# Fitting a minibinder to a peptidyl-prolyl cis-trans isomerase

A phenylalanine on a helix is the landmark of this site on our target, a peptidyl-prolyl cis-trans isomerase. Nearby strands contribute more aromatic rings and an arginine, while loops add polar and acidic side chains. The binder is a helical protein of 91 residues.

Target sequence: MADQTLTLTLDTGNGEGGDVVIKLRPDLAPGHVERITELAQEGFYDGVVFHRVIPGFMAQGGDPTGTGMGGSDKPDLKAEFNAEPHVRGTCSMARTQVPDSANSQFFICFDDARFLDNQYTVWGQVESGMEHIDALPKGEPPREPGKIVKATVA

Starting binder: SEALKREALRKANNNLQQAMNIIAALAFFSDIPKDEIMDVQIEIAGEFDKELGEKIKKVFEDYKKGEQTNANLFRAWKKVGKLVDEWAASQ

All structures and binding effects here come from computation rather than measurement. Each mutant is compared with the working design, the best variant up to that point.

## Phe29Leu

Can leucine replace the ring at position 29, in the binder's second helix?

Prediction: Phe29Leu is computed to be strongly unfavorable. Phe29 nestles against the target's Phe57, Phe107, Leu116 and Tyr120. Leucine touches Arg95 but retains only Tyr120 from that set, suggesting that it fills this hydrophobic pocket poorly.

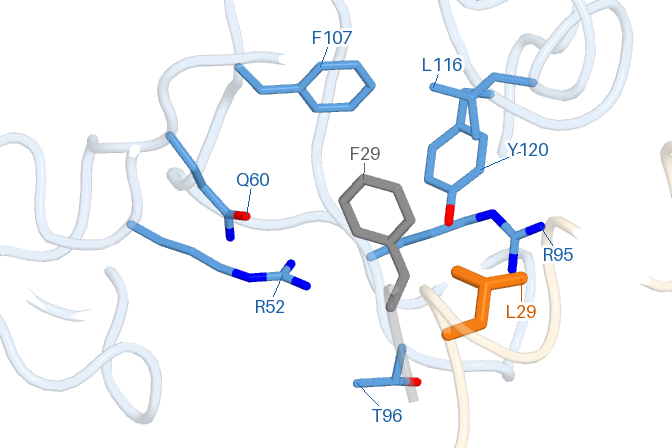
Phe29Leu, with the old side chain in gray, the new one in orange, and target residues including Arg95, Phe107, Leu116 and Tyr120 in blue. In every panel, a dashed line is a polar contact in that particular model; the discussion ignores those that don't recur across predictions.

## Ala25Thr

What does threonine do one helical turn earlier?

Prediction: Ala25Thr is computed to be about neutral. Alanine rests against the target's Phe115 and Tyr120. Threonine exchanges the Phe115 contact for a hydrogen bond to Gln119, perhaps an even trade. Alanine stays.

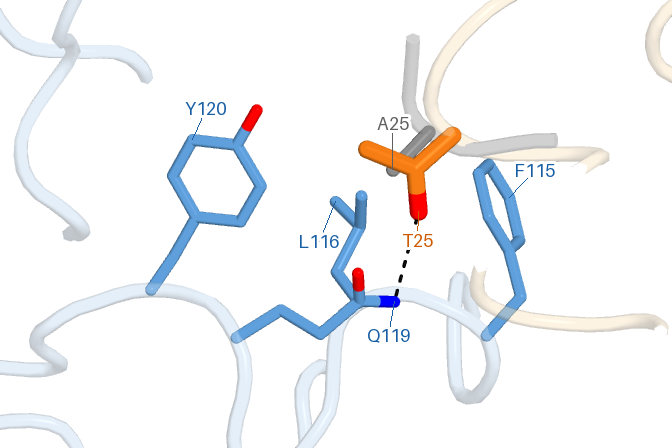
Ala25Thr beside the target's Phe115, Leu116, Gln119 and Tyr120.

## Ile32Gln

How does a polar side chain fare in the binder loop after helix 2?

Prediction: Ile32Gln is predicted to strengthen binding and joins the working design. Both residues only graze the target's Gln97, so contacts do not explain the gain. Glutamine may simply suit a loop near water better.

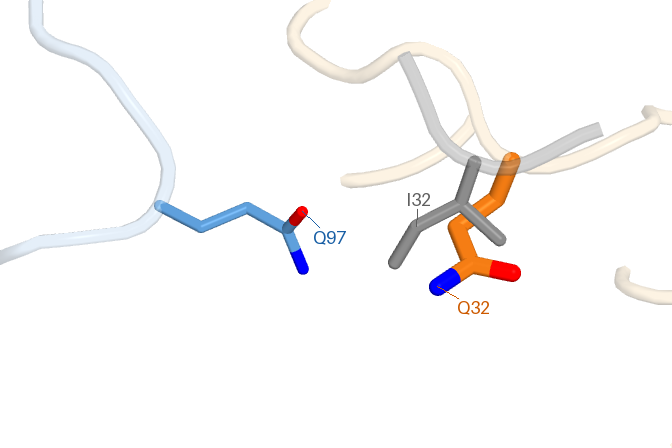
Ile32Gln near the target's Gln97.

## Phe29Leu with Gln32 present

Does leucine at binder position 29 behave differently once the loop has changed?

Prediction: The computed effect of Phe29Leu is again strongly negative. Leucine still touches the target's Arg95 and Tyr120 while giving up Phe57, Phe107 and Leu116. The binder's Ala25 and Leu26 also lose their respective contacts with target Phe115 and Gln97.

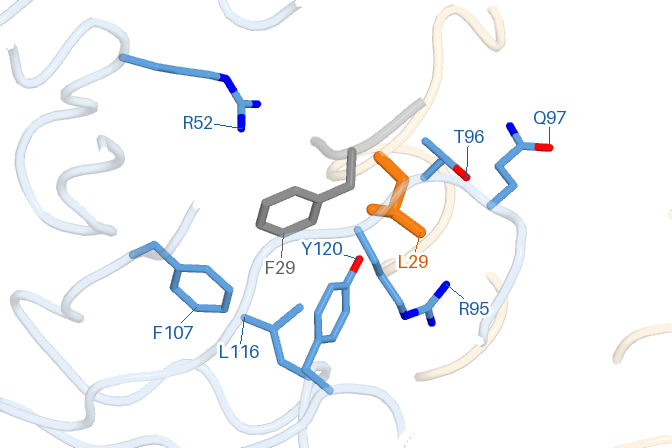
Phe29Leu among target residues including Arg95, Gln97, Phe107, Leu116 and Tyr120.

## Phe28Trp

Is there room for a larger ring at position 28 of binder helix 2?

Prediction: Phe28Trp is predicted to weaken binding greatly. Phe28 lies against the target's Phe57 and Phe115 and makes a backbone hydrogen bond with Arg52. Tryptophan keeps these and adds Ile54, but binder Ala25 loses its packing with target Phe115, as does binder Asn70 with Glu140. The extra bulk may shift the surrounding interface.

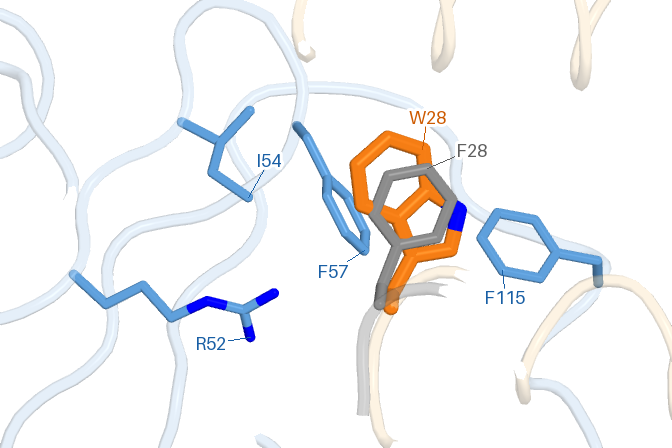
Phe28Trp with the target's Arg52, Ile54, Phe57 and Phe115.

## Ile23Leu

Does moving a side-chain branch matter at binder position 23?

Prediction: Ile23Leu is computed to be favorable and is carried forward alongside Gln32. Neither residue touches the target consistently. Leucine's greater preference for helices might steady helix 2, though the contacts offer no explanation.

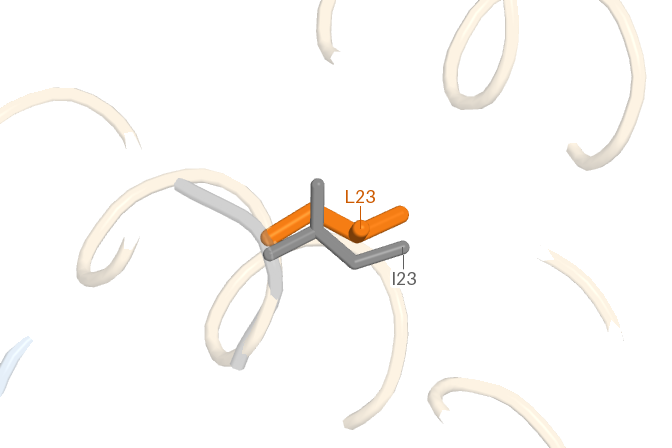
Ile23Leu, with no target residue near enough to be drawn.

## Asn21Val

What happens when an amide in binder helix 2 becomes a hydrophobic branch?

Prediction: For Asn21Val, the predicted effect is sharply negative. Valine preserves contact with the target's Phe115, but the backbone hydrogen bond with Gln119 disappears. Branching so close to the main chain may disturb the geometry that bond needs.

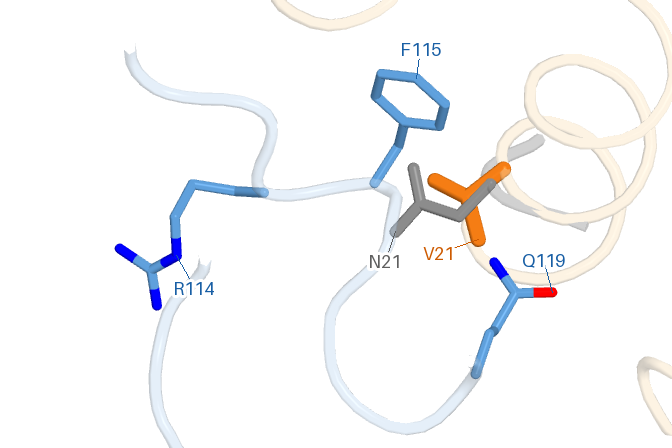
Asn21Val beside the target's Arg114, Phe115 and Gln119.

## Phe29Tyr

Can the binder's Phe29 ring take a hydroxyl group?

Prediction: Phe29Tyr is computed to be highly unfavorable. Tyrosine retains the target's Tyr120 but loses Phe57, Phe107 and Leu116. The binder's Phe28 also changes partners, leaving Phe115 to pack against Arg52, Met58 and Leu116. Taken with leucine, this suggests a pocket matched to phenylalanine in both shape and nonpolar character.

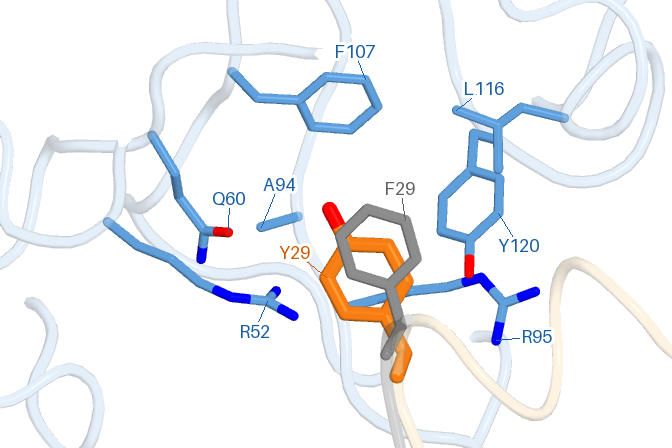
Phe29Tyr among target residues including Arg52, Phe107, Leu116 and Tyr120.

## Phe28Ile

How does a smaller, aliphatic residue do at binder position 28?

Prediction: Phe28Ile is predicted to weaken binding severely. The backbone hydrogen bond with target Arg52 and the Phe57 contact survive, but the Phe115 contact is lost. Phenylalanine seems long enough to bridge these target rings without tryptophan's bulk.

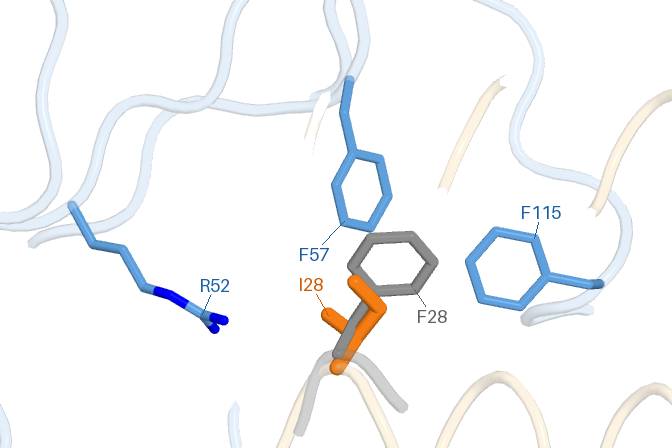
Phe28Ile with the target's Arg52, Phe57 and Phe115.

## Lys78Tyr

What follows from exchanging a charge for a ring in binder helix 5?

Prediction: The computed effect of Lys78Tyr is negative. Lysine forms a salt bridge with Asp111 in a target loop, whereas tyrosine finds no lasting partner. Losing that attraction is a plausible cause.

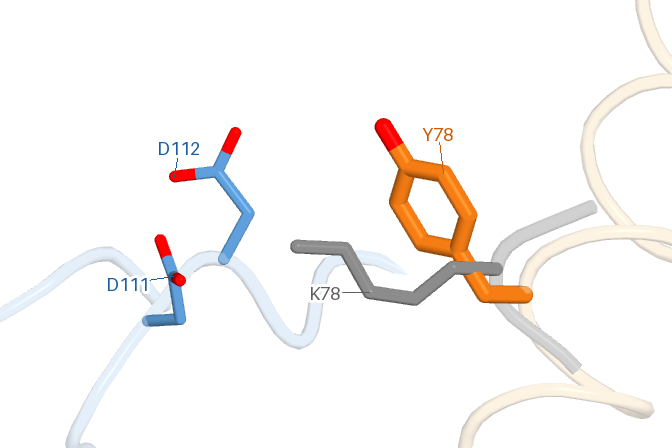
Lys78Tyr near the target's Asp111 and Asp112.

## Ala25Pro

How does binder helix 2 respond to proline at position 25?

Prediction: Ala25Pro is computed to be unfavorable. In the current working design, alanine only brushes the target's Phe115, Leu116, Gln119 and Tyr120. Proline sits more firmly against all but Gln119, so the cost probably lies in the helix, where proline cannot donate a backbone hydrogen bond.

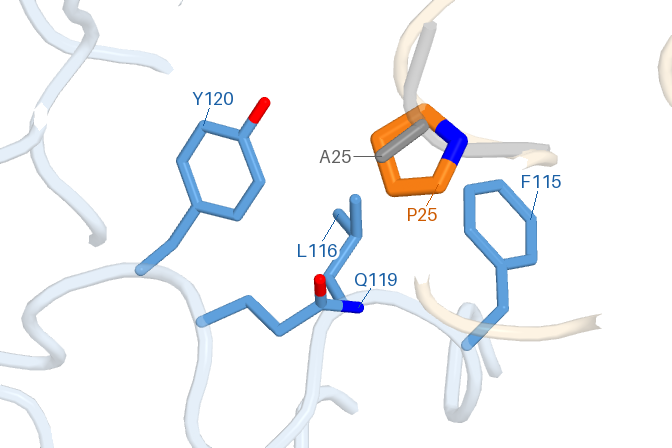
Ala25Pro beside the target's Phe115, Leu116, Gln119 and Tyr120.

## Phe74Leu

Does position 74 in binder helix 5 need a ring?

Prediction: Phe74Leu leaves predicted binding about the same, and phenylalanine stays. Leucine keeps the target's Phe57 and Phe115 while losing Gly56 and Ala113. The salt bridge from binder Lys78 to target Asp111 also goes. Covering the target's rings may be this position's main job.

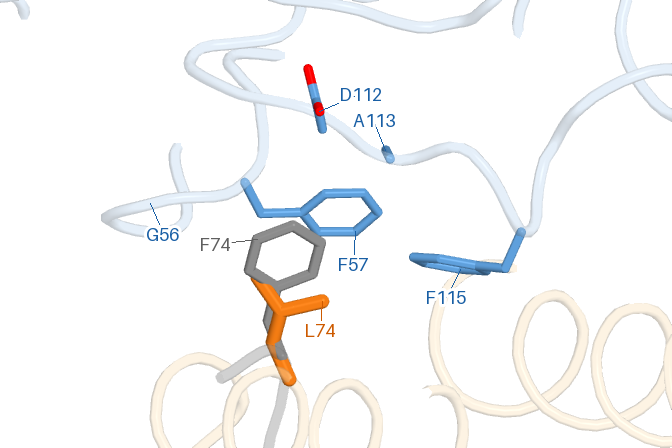
Phe74Leu with target residues including Gly56, Phe57, Ala113 and Phe115.

## Asn70Asp

What does a negative charge do at position 70 of the same helix?

Prediction: Asn70Asp is computed to make little difference and is not retained. Asparagine touches the target's Ile54 and Glu140, hydrogen bonding to the latter. Aspartate keeps the packing and gains a salt bridge with Arg52, but replaces the hydrogen bond with like charges close together. These effects may cancel.

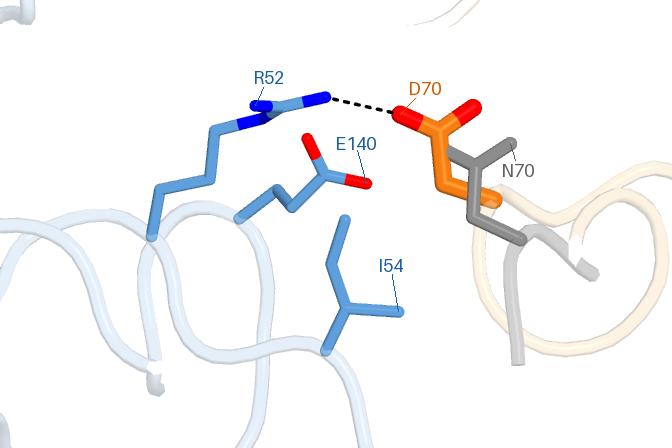
Asn70Asp with the target's Arg52, Ile54 and Glu140.

## Lys78Glu

What if the charge at binder position 78 is reversed?

Prediction: Lys78Glu is predicted to weaken binding. The salt bridge with target Asp111 gives way to neighboring negative charges. Like tyrosine, glutamate points to a preference for positive charge here, although Phe74Leu suggests the bridge itself is not always essential.

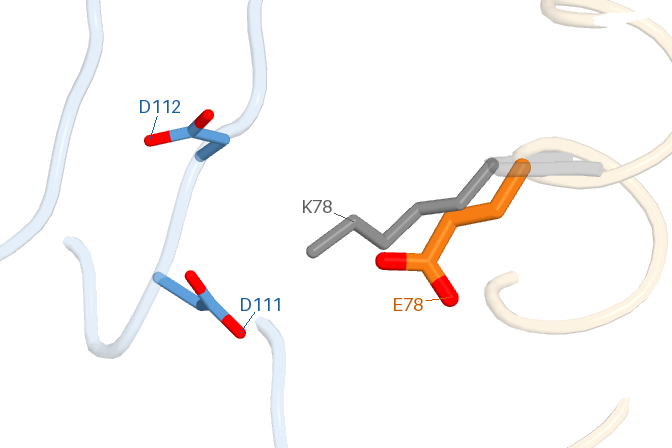
Lys78Glu near the target's Asp111 and Asp112.

## Trp77Ile

How does a compact hydrophobic residue compare with tryptophan in binder helix 5?

Prediction: The computed effect of Trp77Ile is positive, and the mutation is kept. Tryptophan touches target Phe115 in the starting binder but has no consistent contact in the working design. Isoleucine meets Phe115, while binder Ala25 settles against target Tyr120 and binder Lys78 gains a hydrogen bond to the backbone of Asp112. The smaller side chain may let the helices seat better.

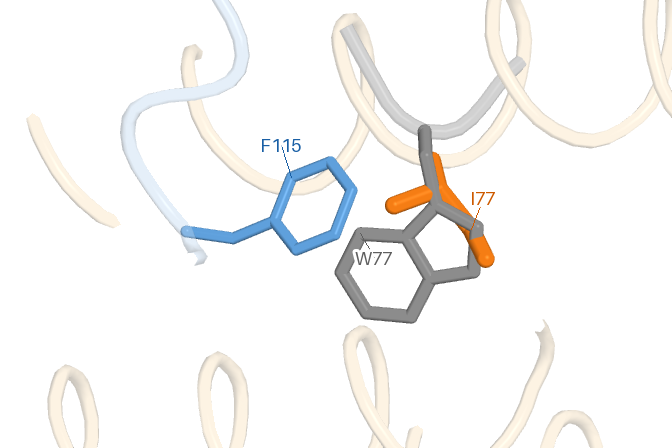
Trp77Ile beside the target's Phe115.

## Ile23Leu + Ile32Gln + Trp77Ile

The best design of the series combines these three mutations. It is computed to be far more favorable than the start, and its interface is predicted with confidence.

Final binder: SEALKREALRKANNNLQQAMNILAALAFFSDQPKDEIMDVQIEIAGEFDKELGEKIKKVFEDYKKGEQTNANLFRAIKKVGKLVDEWAASQ

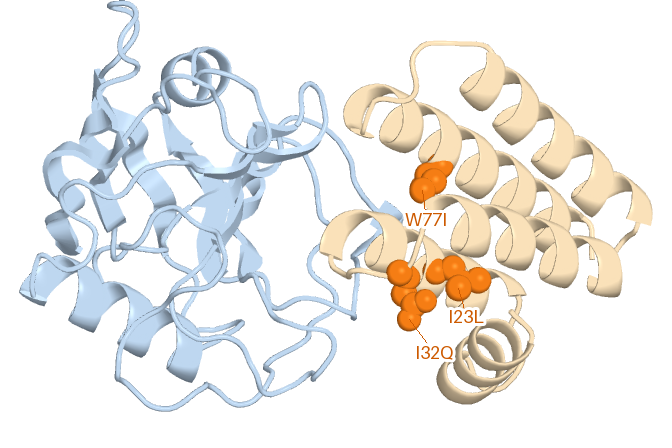
The final complex, with the target in pale blue, the binder in pale orange, and the side chains changed by Ile23Leu + Ile32Gln + Trp77Ile as orange spheres.

## What this target wants from a binder

The predictions favor an interface built on the binder's Phe28 and Phe29. The first spans the target's Phe57 and Phe115, and the second sits among Phe57, Phe107, Leu116 and Tyr120. Around them, the models prefer binder Asn21, with its backbone hydrogen bond to target Gln119, and a positive Lys78 facing target Asp111.

Elsewhere on the binder, they favor compact, hydrophobic isoleucine at 77, helix-friendly leucine at 23 and polar glutamine at 32. They tolerate alanine or threonine at 25, asparagine or aspartate at 70, and phenylalanine or leucine at 74.

For predicted binding, the choices to avoid are proline at 25, tyrosine or glutamate at 78 and, above all, valine at 21 or changes to the size or polarity of the rings at 28 and 29.